Student: The target is a bacterial response regulator receiver protein.

Target sequence: MSRLLVVDDEANIRLLYSEELSDEGYSVETAATIAEAVEKLEQQAFDLAVLDIKLKNESGIELLQKIVKERHDMPVILCSAFSCYKDDFSAWLADSYVVKSGDMTELKEEIKRVLAKKAQRRAAGM

Starting nanobody, numbered sequentially along the chain: QVQLVESGGGLVQAGGSLRLSCAASGSSIDLYLMGWYRQAPGKQRELVAAIRRFGGTNYADSVKGRFTLSRDNAKNTVYLQMNSLKPEDTAVYYCNVFSENDYWGQGTQVTVSS

This is the structural model for those sequences.
């Protein structure tokens, strides 16, 4: 069972994503801030992170950079209300980019795709 | 740690093609986000293309549709296929591992004559 970390400063989004992704069979942890996310990453292993670009007083890009540098085996999906960041250089560090909508189909599909690529990579790299 | 060697640069006429290679040793490249940068004389180094750890590629608008990035994990090598080359593509091209800035290649010169 894959373990996901969802980082978003909006409580309604954290609740929705936790419920919807748990229904897909994932184990979901949430964080409202970068500090909370870092604490959880230090306490347990995660298979994938879903990060909001805009956090209350912070940028999700900072956490993305930290994960990419330090956790080679942990893919990151950026999730944003805004499509304009898709072409931004900083967003290229992420393993996928999903625009937020009321329909979570794209996010669920990208999580499956990215986790499948990770599993395929691990089998080949052994 | 990771060592990178670029090759494949040279002199080519406008409209021509080149294929750059970035061969890695010391670590498997599929653990890293990999990219190509270029630097023209008197200009800042700019990101041209990147390939993610788990697949997927991104391109700068100036090269989209003309350049193709690929990775061969068995050869521990990343390739940049450059088609329809223009004089403004003239630059030194550098391979880089994004998550660790110390893993730059030495660069390979690409010169596109009109």
């Amino acid at each position: 069972m894959s373990r996901l970390l969802v980082v978003d400063d909006e409580a309604n989004i954290r609740l929705l994503y936790s419920e919807e992704l748990s229904d897909e069979g994932y184990s979901v942890e949430t964080a409202a801030t970068i500090a909370e996310a870092v604490e959880k990453l230090e306490q347990q292993a995660f298979d994938l992170a879903v990060l909001d670009i805009k956090l209350k007083n912070e940028s999700g890009i900072e956490l993305l950079q930290k994960i990419v540098k330090e956790r080679h085996d942990m893919p990151v999906i950026l999730c944003s209300a805004f499509s304009c960041y898709k072409d931004d250089f900083s967003a290229w560090l992420a393993d996928s980019y999903v625009v937020k909508s009321g329909d979570m189909t794209e996010l669920k599909e990208e999580i499956k795709r990215v986790l499948a690529k990770k599993a395929q990579r691990r089998a080949a790299g052994m | 740690q990771v060592q990178l060697v670029e090759s494949g640069g040279g002199l080519v006429q406008a409209g021509g093609s080149l294929r750059l290679s970035c061969a890695a040793s010391g670590s498997s490249i599929d653990l890293y986000l990999m990219g190509w940068y270029r630097q023209a004389p008197g200009k800042q180094r700019e990101l041209v293309a990147a390939i993610r750890r788990f697949g997927g590629t991104n391109y700068a608008d100036s090269v989209k549709g003309r350049f193709t990035l690929s990775r061969d994990n068995a050869k521990n090598t990343v390739y940049l296929q450059m088609n329809s080359l223009k004089p403004e593509d003239t630059a030194v091209y550098y391979c880089n591992v994004f998550s660790e800035n110390d893993y730059w290649g030495q660069g390979t010169q690409v010169t596109v004559s009109s």

Tutor: All structures and binding outcomes here are computational predictions, and none has been measured.

Student: What does L31R+G56M do?

Tutor: It ranks worse than the starting design, which remains our reference. The binder's Leu31, in CDR1, lies against the target's His72, while Gly56 in CDR2 makes no steady contact. Both become longer, more flexible residues, but the mutant cannot be placed reliably on the target, so the contacts offer no explanation.

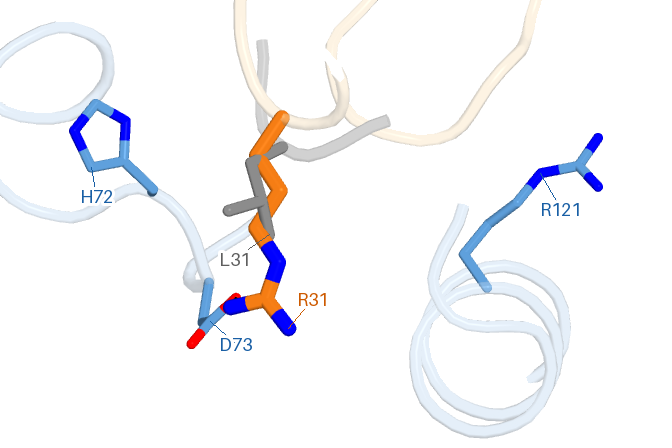
L31R is shown near the target's His72, Asp73 and Arg121, with the old side chain gray, the new one orange and target residues blue. Here and below, any dashes link polar atoms that lie close in one sampled model; the text counts only contacts that most of the models share.

Student: What about E100D, in CDR3?

Tutor: The score is essentially unchanged, and the reference stays. The binder's Glu100 has no consistent partner, and aspartate keeps its charge on a shorter side chain. The mutant's binding position is uncertain, so I cannot assign it any new contact.

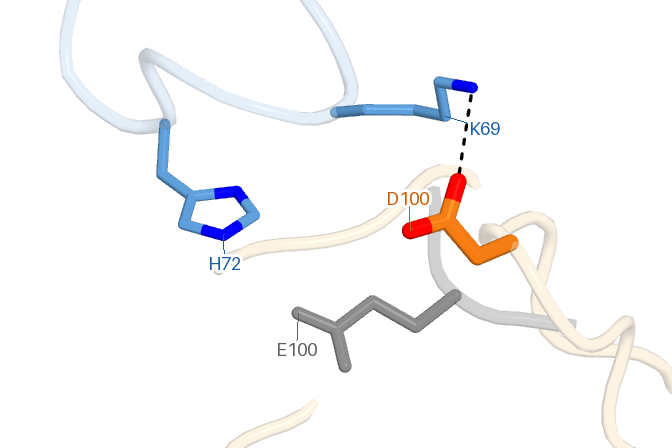
E100D is shown with the target's Lys69 and His72.

Student: How does R52N+R53K+F54A+S99V fare?

Tutor: The calculation disfavors it. In the reference's CDR2, Arg52 hydrogen-bonds to the backbone of the target's Ala94. Arg53 bonds to the target backbone at Arg71, His72 and Met74 and forms a salt bridge with Asp95. Phe54 nestles among the target's Asp73, Pro75, Asp95, Lys117, Lys118 and Arg121, while Ser99 in CDR3 only grazes Lys69. No dependable pose emerges for the mutant. Losing the arginines' hydrogen-bonding groups and the ring plausibly hurts, but the effects cannot be separated.

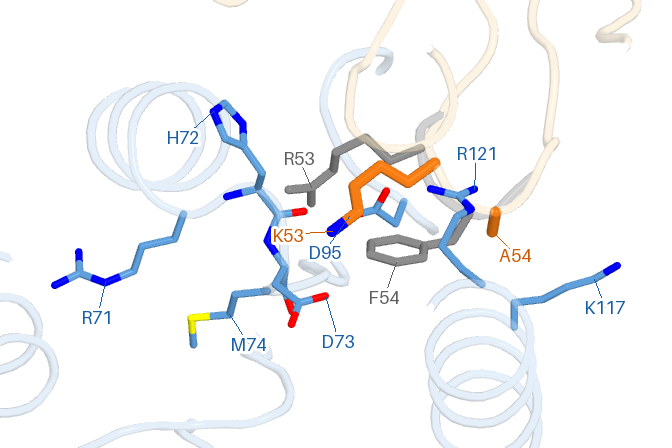
R53K and F54A are overlaid on the earlier design's pose, near the target's Arg71, Met74, Asp95 and Lys117.

Student: And D30Y+F54Q+N58L+E100H?

Tutor: This mutant is inferior by the score. The binder's Asp30, in CDR1, rests against the target's Arg121 and shares a backbone hydrogen bond with it, and Asn58 in CDR2 touches the target's Trp92. The mutant's placement is unresolved. Polar glutamine may be a poor substitute for the Phe54 ring, though the changes at 30, 58 and 100 could also contribute.

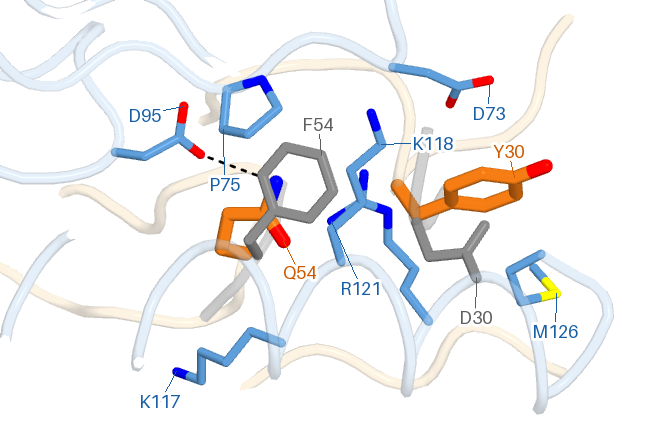
F54Q and D30Y are shown with the target's Pro75, Asp95, Arg121 and Met126.

Student: What happens with L31F+F54Y?

Tutor: It ranks worse, and its pose is too uncertain to read. Phenylalanine brings more bulk to the binder position beside the target's His72, and tyrosine adds a hydroxyl to the closely surrounded ring at 54. That hydroxyl might lack room or a partner, but either substitution could be responsible.

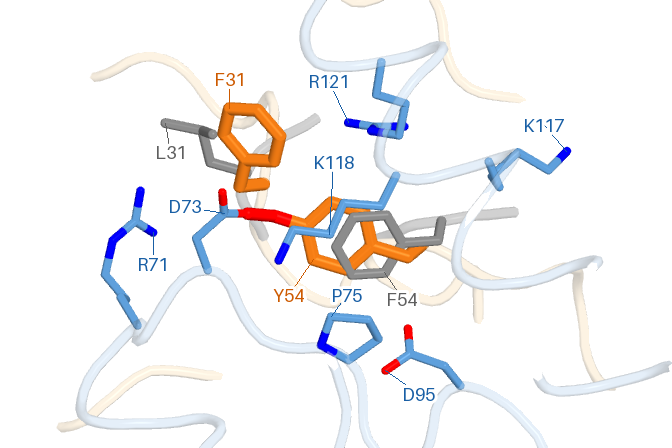
F54Y and L31F are shown near the target's Arg71, Asp73, Pro75 and Lys117.

Student: What comes of I29V+L31R+L33F+G56M?

Tutor: It is predicted to stabilize the complex and becomes the reference. The binder's Arg31 keeps the contact with the target's His72, adds a backbone hydrogen bond to it and forms a salt bridge with Asp73, although it comes near the like-charged Arg121. In CDR1, Leu33 touches only the target's Leu93, whereas Phe33 reaches Trp92 as well.

Position 29 makes no steady contact before or after, and Met56 just brushes the target's Arg113 and Lys117. Elsewhere, the binder's Phe98 gains contact with Gln65, and its Glu100 sits near the target's like-charged Glu70. Since L31R+G56M ranks worse by itself, I29V, L33F or both seem to make the difference.

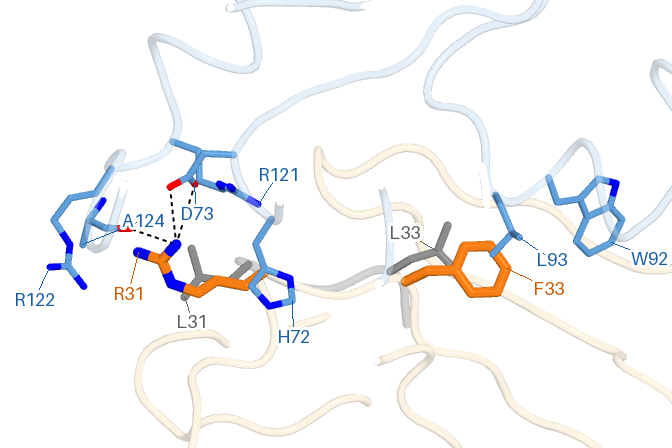
L31R and L33F are shown with the target's His72, Asp73, Trp92 and Leu93.

Student: What if we apply R31L to that reference?

Tutor: The reversal is disfavored, so Arg31 stays. Leucine cannot form the salt bridge to the target's Asp73, nor any side-chain hydrogen bond. The mutant has no trustworthy pose, but this single substitution shows that the calculation prefers arginine here, in this background.

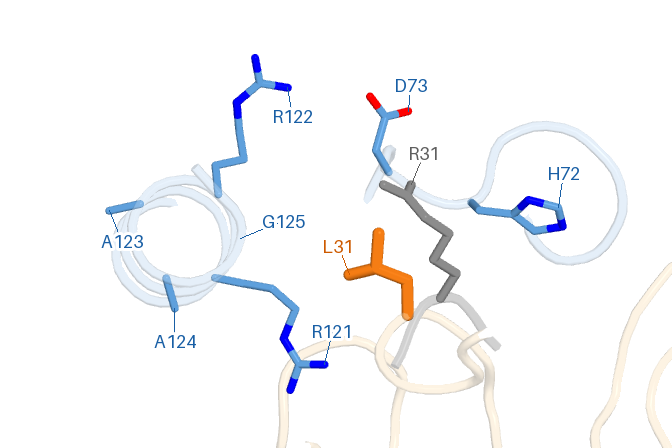
R31L is shown near the target's His72, Asp73 and Arg121.

Student: How about R52L+F54N?

Tutor: It is far inferior by the score. In the reference, the binder's Arg52 hydrogen-bonds to the backbone of the target's Trp92 and Ala94, which a leucine side chain cannot do. Asparagine at 54 offers much less surface than the ring lying against the target's Pro75 and its neighbors. With no clear placement for the mutant, both explanations remain inferences.

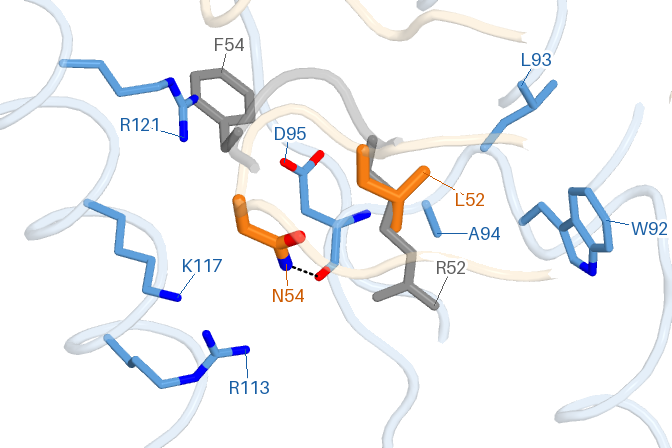
F54N and R52L are shown with the target's Trp92, Ala94, Asp95 and Lys117.

Student: What is the result for R52S+E100D?

Tutor: The calculation strongly favors it, and it takes over as the reference. The binder's Ser52 gives up arginine's bonds to the target backbone and instead touches and hydrogen-bonds to Asp95. The binder's Phe54 gains a backbone hydrogen bond to that same aspartate, and Met56 settles against Asp95 and Ser96, although Arg53 loses a backbone bond to the target's Arg121. A small polar residue may let CDR2 sit closer.

Meanwhile, the binder's Asp100 trades an unfavorable neighbor, the target's Glu70, for a salt bridge with Lys69. E100D alone is neutral in the starting design, which points toward Ser52, but the background differs and neither substitution is isolated here.

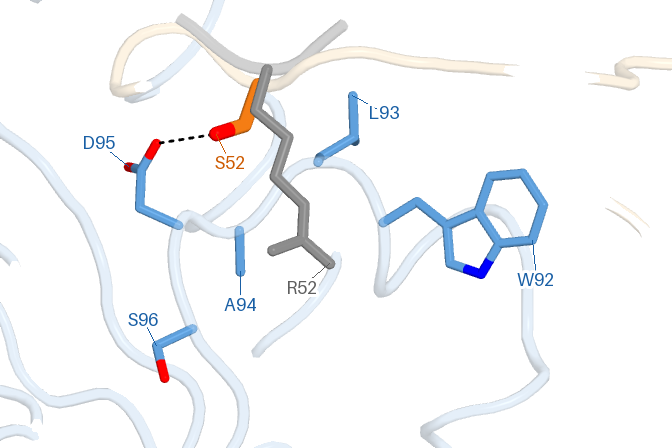
R52S is shown with the target's Trp92, Ala94, Asp95 and Ser96.

Student: What does R31P do?

Tutor: It is predicted to destabilize the complex considerably. The binder's Pro31 still touches the target's His72, but the backbone hydrogen bond disappears. Phe54 also loses the target's Lys117, and Arg53 regaining its bond to Arg121 does not compensate. Proline has no backbone NH and restricts the loop's shape, either of which could matter.

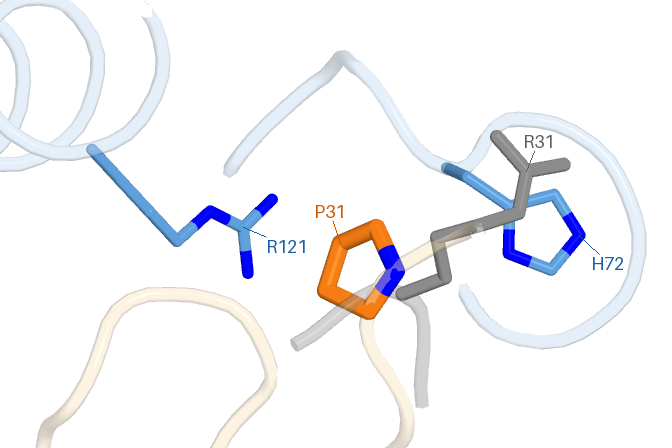
R31P is shown with the target's His72 and Arg121.

Student: And D30E+S52D+F54R+F98S?

Tutor: This one ranks far worse and has no credible pose. Aspartate at 52 would put a negative charge beside the target's Asp95, and arginine at 54 a positive one near Lys117, Lys118 and Arg121. In CDR3, serine removes the Phe98 ring that covers the target's Gln65, Val68, Lys69 and Leu93, while glutamate lengthens the side chain facing Arg121. Any of these could contribute.

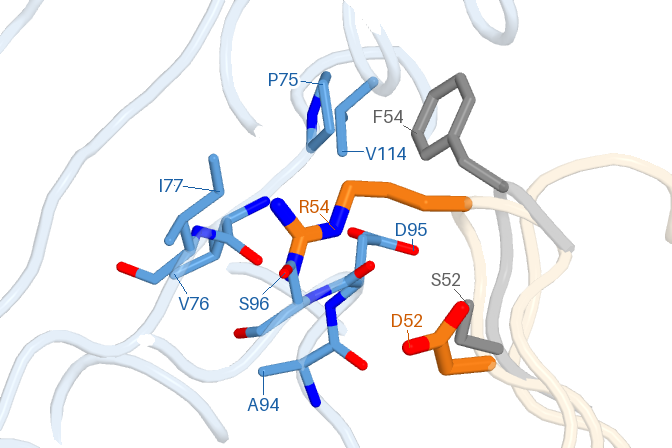
F54R and S52D are overlaid on the earlier design's pose, near the target's Pro75, Ala94, Asp95 and Ser96.

Student: Where does D30Q+R31L+F54K+N58L land?

Tutor: It ranks much worse than the reference, and the prediction cannot settle on a position for it. It includes R31L, already disfavored alone, and lysine at 54 would bring positive charge toward the target's Lys117 and Lys118. The effects of glutamine beside the target's Arg121 and leucine beside its Trp92 cannot be untangled from those.

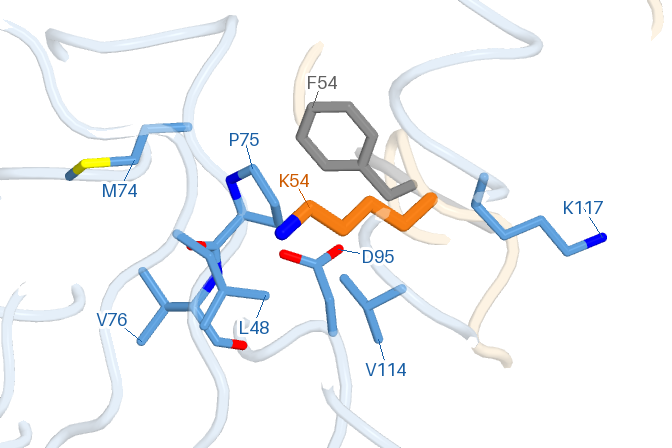
F54K is overlaid on the earlier design's pose, near the target's Pro75, Asp95 and Lys117.

Student: What about F33L+R53K?

Tutor: The calculation heavily disfavors the pair. The binder's Phe33 spans the target's Trp92 and Leu93. Its Arg53 lies against Val68, bonds to the backbone of Arg71 and Met74, and pairs with Asp95. Lysine keeps the charge but lacks the broad guanidinium group that can serve several partners at once. That may matter, but the pose is unreliable and position 33 shrinks too.

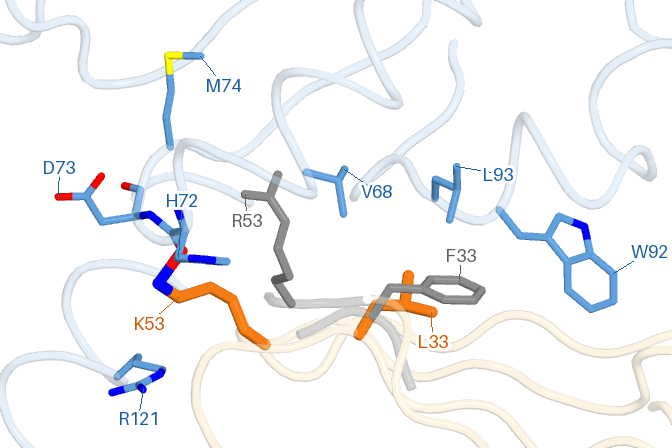
R53K and F33L are shown with the target's Val68, Met74, Trp92 and Leu93.

Student: How does R31L+F33L compare?

Tutor: It is markedly inferior by the score. The binder's Leu31 touches the target's His72 and Arg121 but lacks the backbone hydrogen bond. Leu33 contacts the target's Phe89 and Leu93 and lets go of Trp92. Packing also vanishes between the binder's Asp30 and Arg121, Phe54 and Lys117, and Phe98 and Gln65, suggesting a looser fit overall.

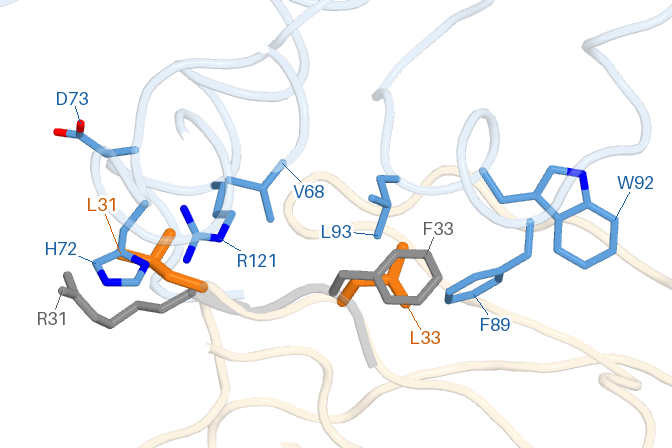
R31L and F33L are shown with the target's His72, Phe89, Trp92 and Leu93.

Student: And F33L by itself?

Tutor: A large destabilization is predicted, so Phe33 stays. Leucine retains the target's Leu93 but misses Trp92. The binder's Phe98 loses the target's Gln65, and framework Asp61 comes near the target's like-charged Asp87. Being hydrophobic is apparently not enough at 33: the larger aromatic ring seems necessary to cover this patch.

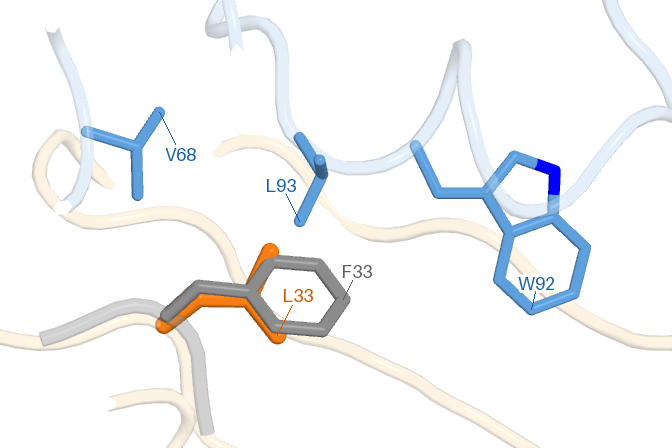
F33L is shown with the target's Val68, Trp92 and Leu93.

Student: What happens with D30E+F98M?

Tutor: It ranks far worse. The binder's Glu30 still touches the target's Arg121 but loses the backbone hydrogen bond. Met98 keeps only Leu93, abandoning the target's Gln65, Val68 and Lys69. The binder's Arg31 also loses its backbone bond to His72, while Arg53 gains one to Arg121. A flexible methionine probably covers that helix less well than a flat ring, though Glu30 may share the blame.

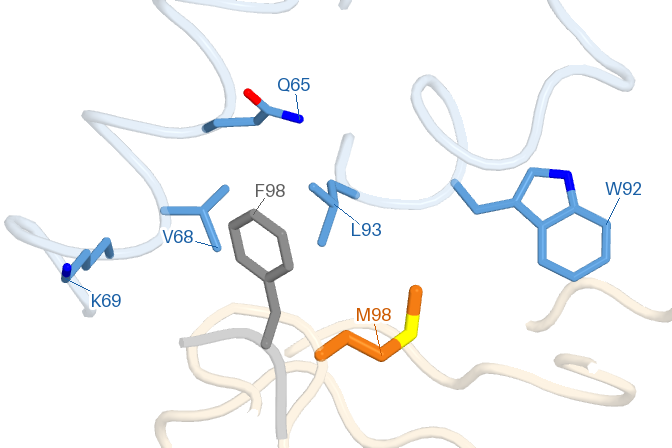
F98M is shown with the target's Gln65, Val68, Lys69 and Leu93.

Student: What does D30Y do alone?

Tutor: It is superior by the score and becomes the reference. The binder's Tyr30 preserves both the packing and the backbone hydrogen bond with the target's Arg121, and extends to Met126. The binder's framework Asn73 now touches Met126 too. The ring's added surface seems worth more than an opposite charge near that arginine. D30Y also appears in an earlier, disfavored mutant, so a combination can conceal a useful substitution.

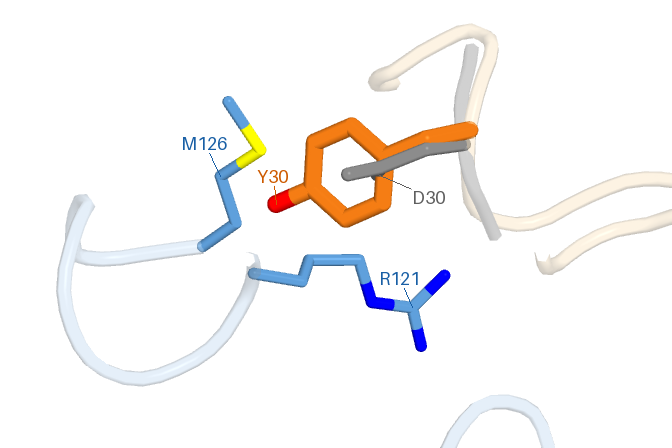
D30Y is shown with the target's Arg121 and Met126.

Student: Which design is best overall?

Tutor: This one, which carries I29V+D30Y+L31R+L33F+R52S+G56M+E100D. It ranks far better than the start, and its interface is confidently predicted.

Final sequence: QVQLVESGGGLVQAGGSLRLSCAASGSSVYRYFMGWYRQAPGKQRELVAAISRFGMTNYADSVKGRFTLSRDNAKNTVYLQMNSLKPEDTAVYYCNVFSDNDYWGQGTQVTVSS

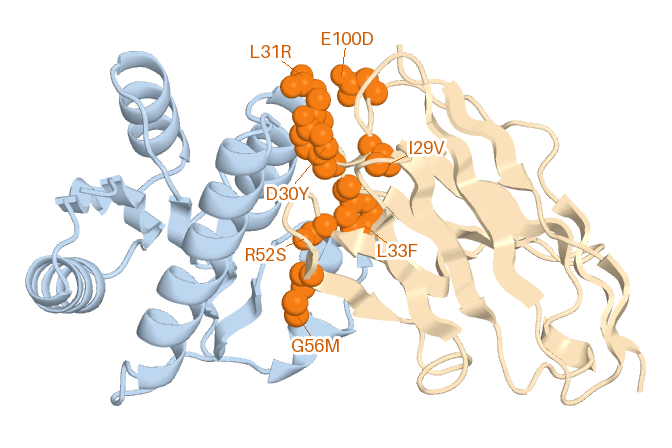
The whole final complex is shown with the target pale blue, the binder pale orange and side chains that differ from the start as orange spheres.

Student: So what does this target want from a binder?

Tutor: The predictions favor aromatic rings at several binder positions. Single substitutions support Phe33 against the target's Trp92 and Leu93, and Tyr30 against Arg121 and Met126. Phe54 beside the target's Pro75 and Lys117, and Phe98 over Val68 and Leu93, also look important, although they only ever change in combinations. The binder's Leu47, Ala50 and Asn58 complete the cover of Trp92.

Among polar contacts, the predictions favor Arg31, which hydrogen-bonds to the target's His72. With less direct evidence, they favor small, uncharged Ser52 and long, positive Arg53 at the target's Asp95, and Asp100 opposite its Lys69.

They argue against proline or leucine at 31 and leucine at 33. More tentatively, they discourage replacing Arg53, Phe54 or Phe98, or placing like charges beside the target's Asp95 or its Lys117 and Lys118.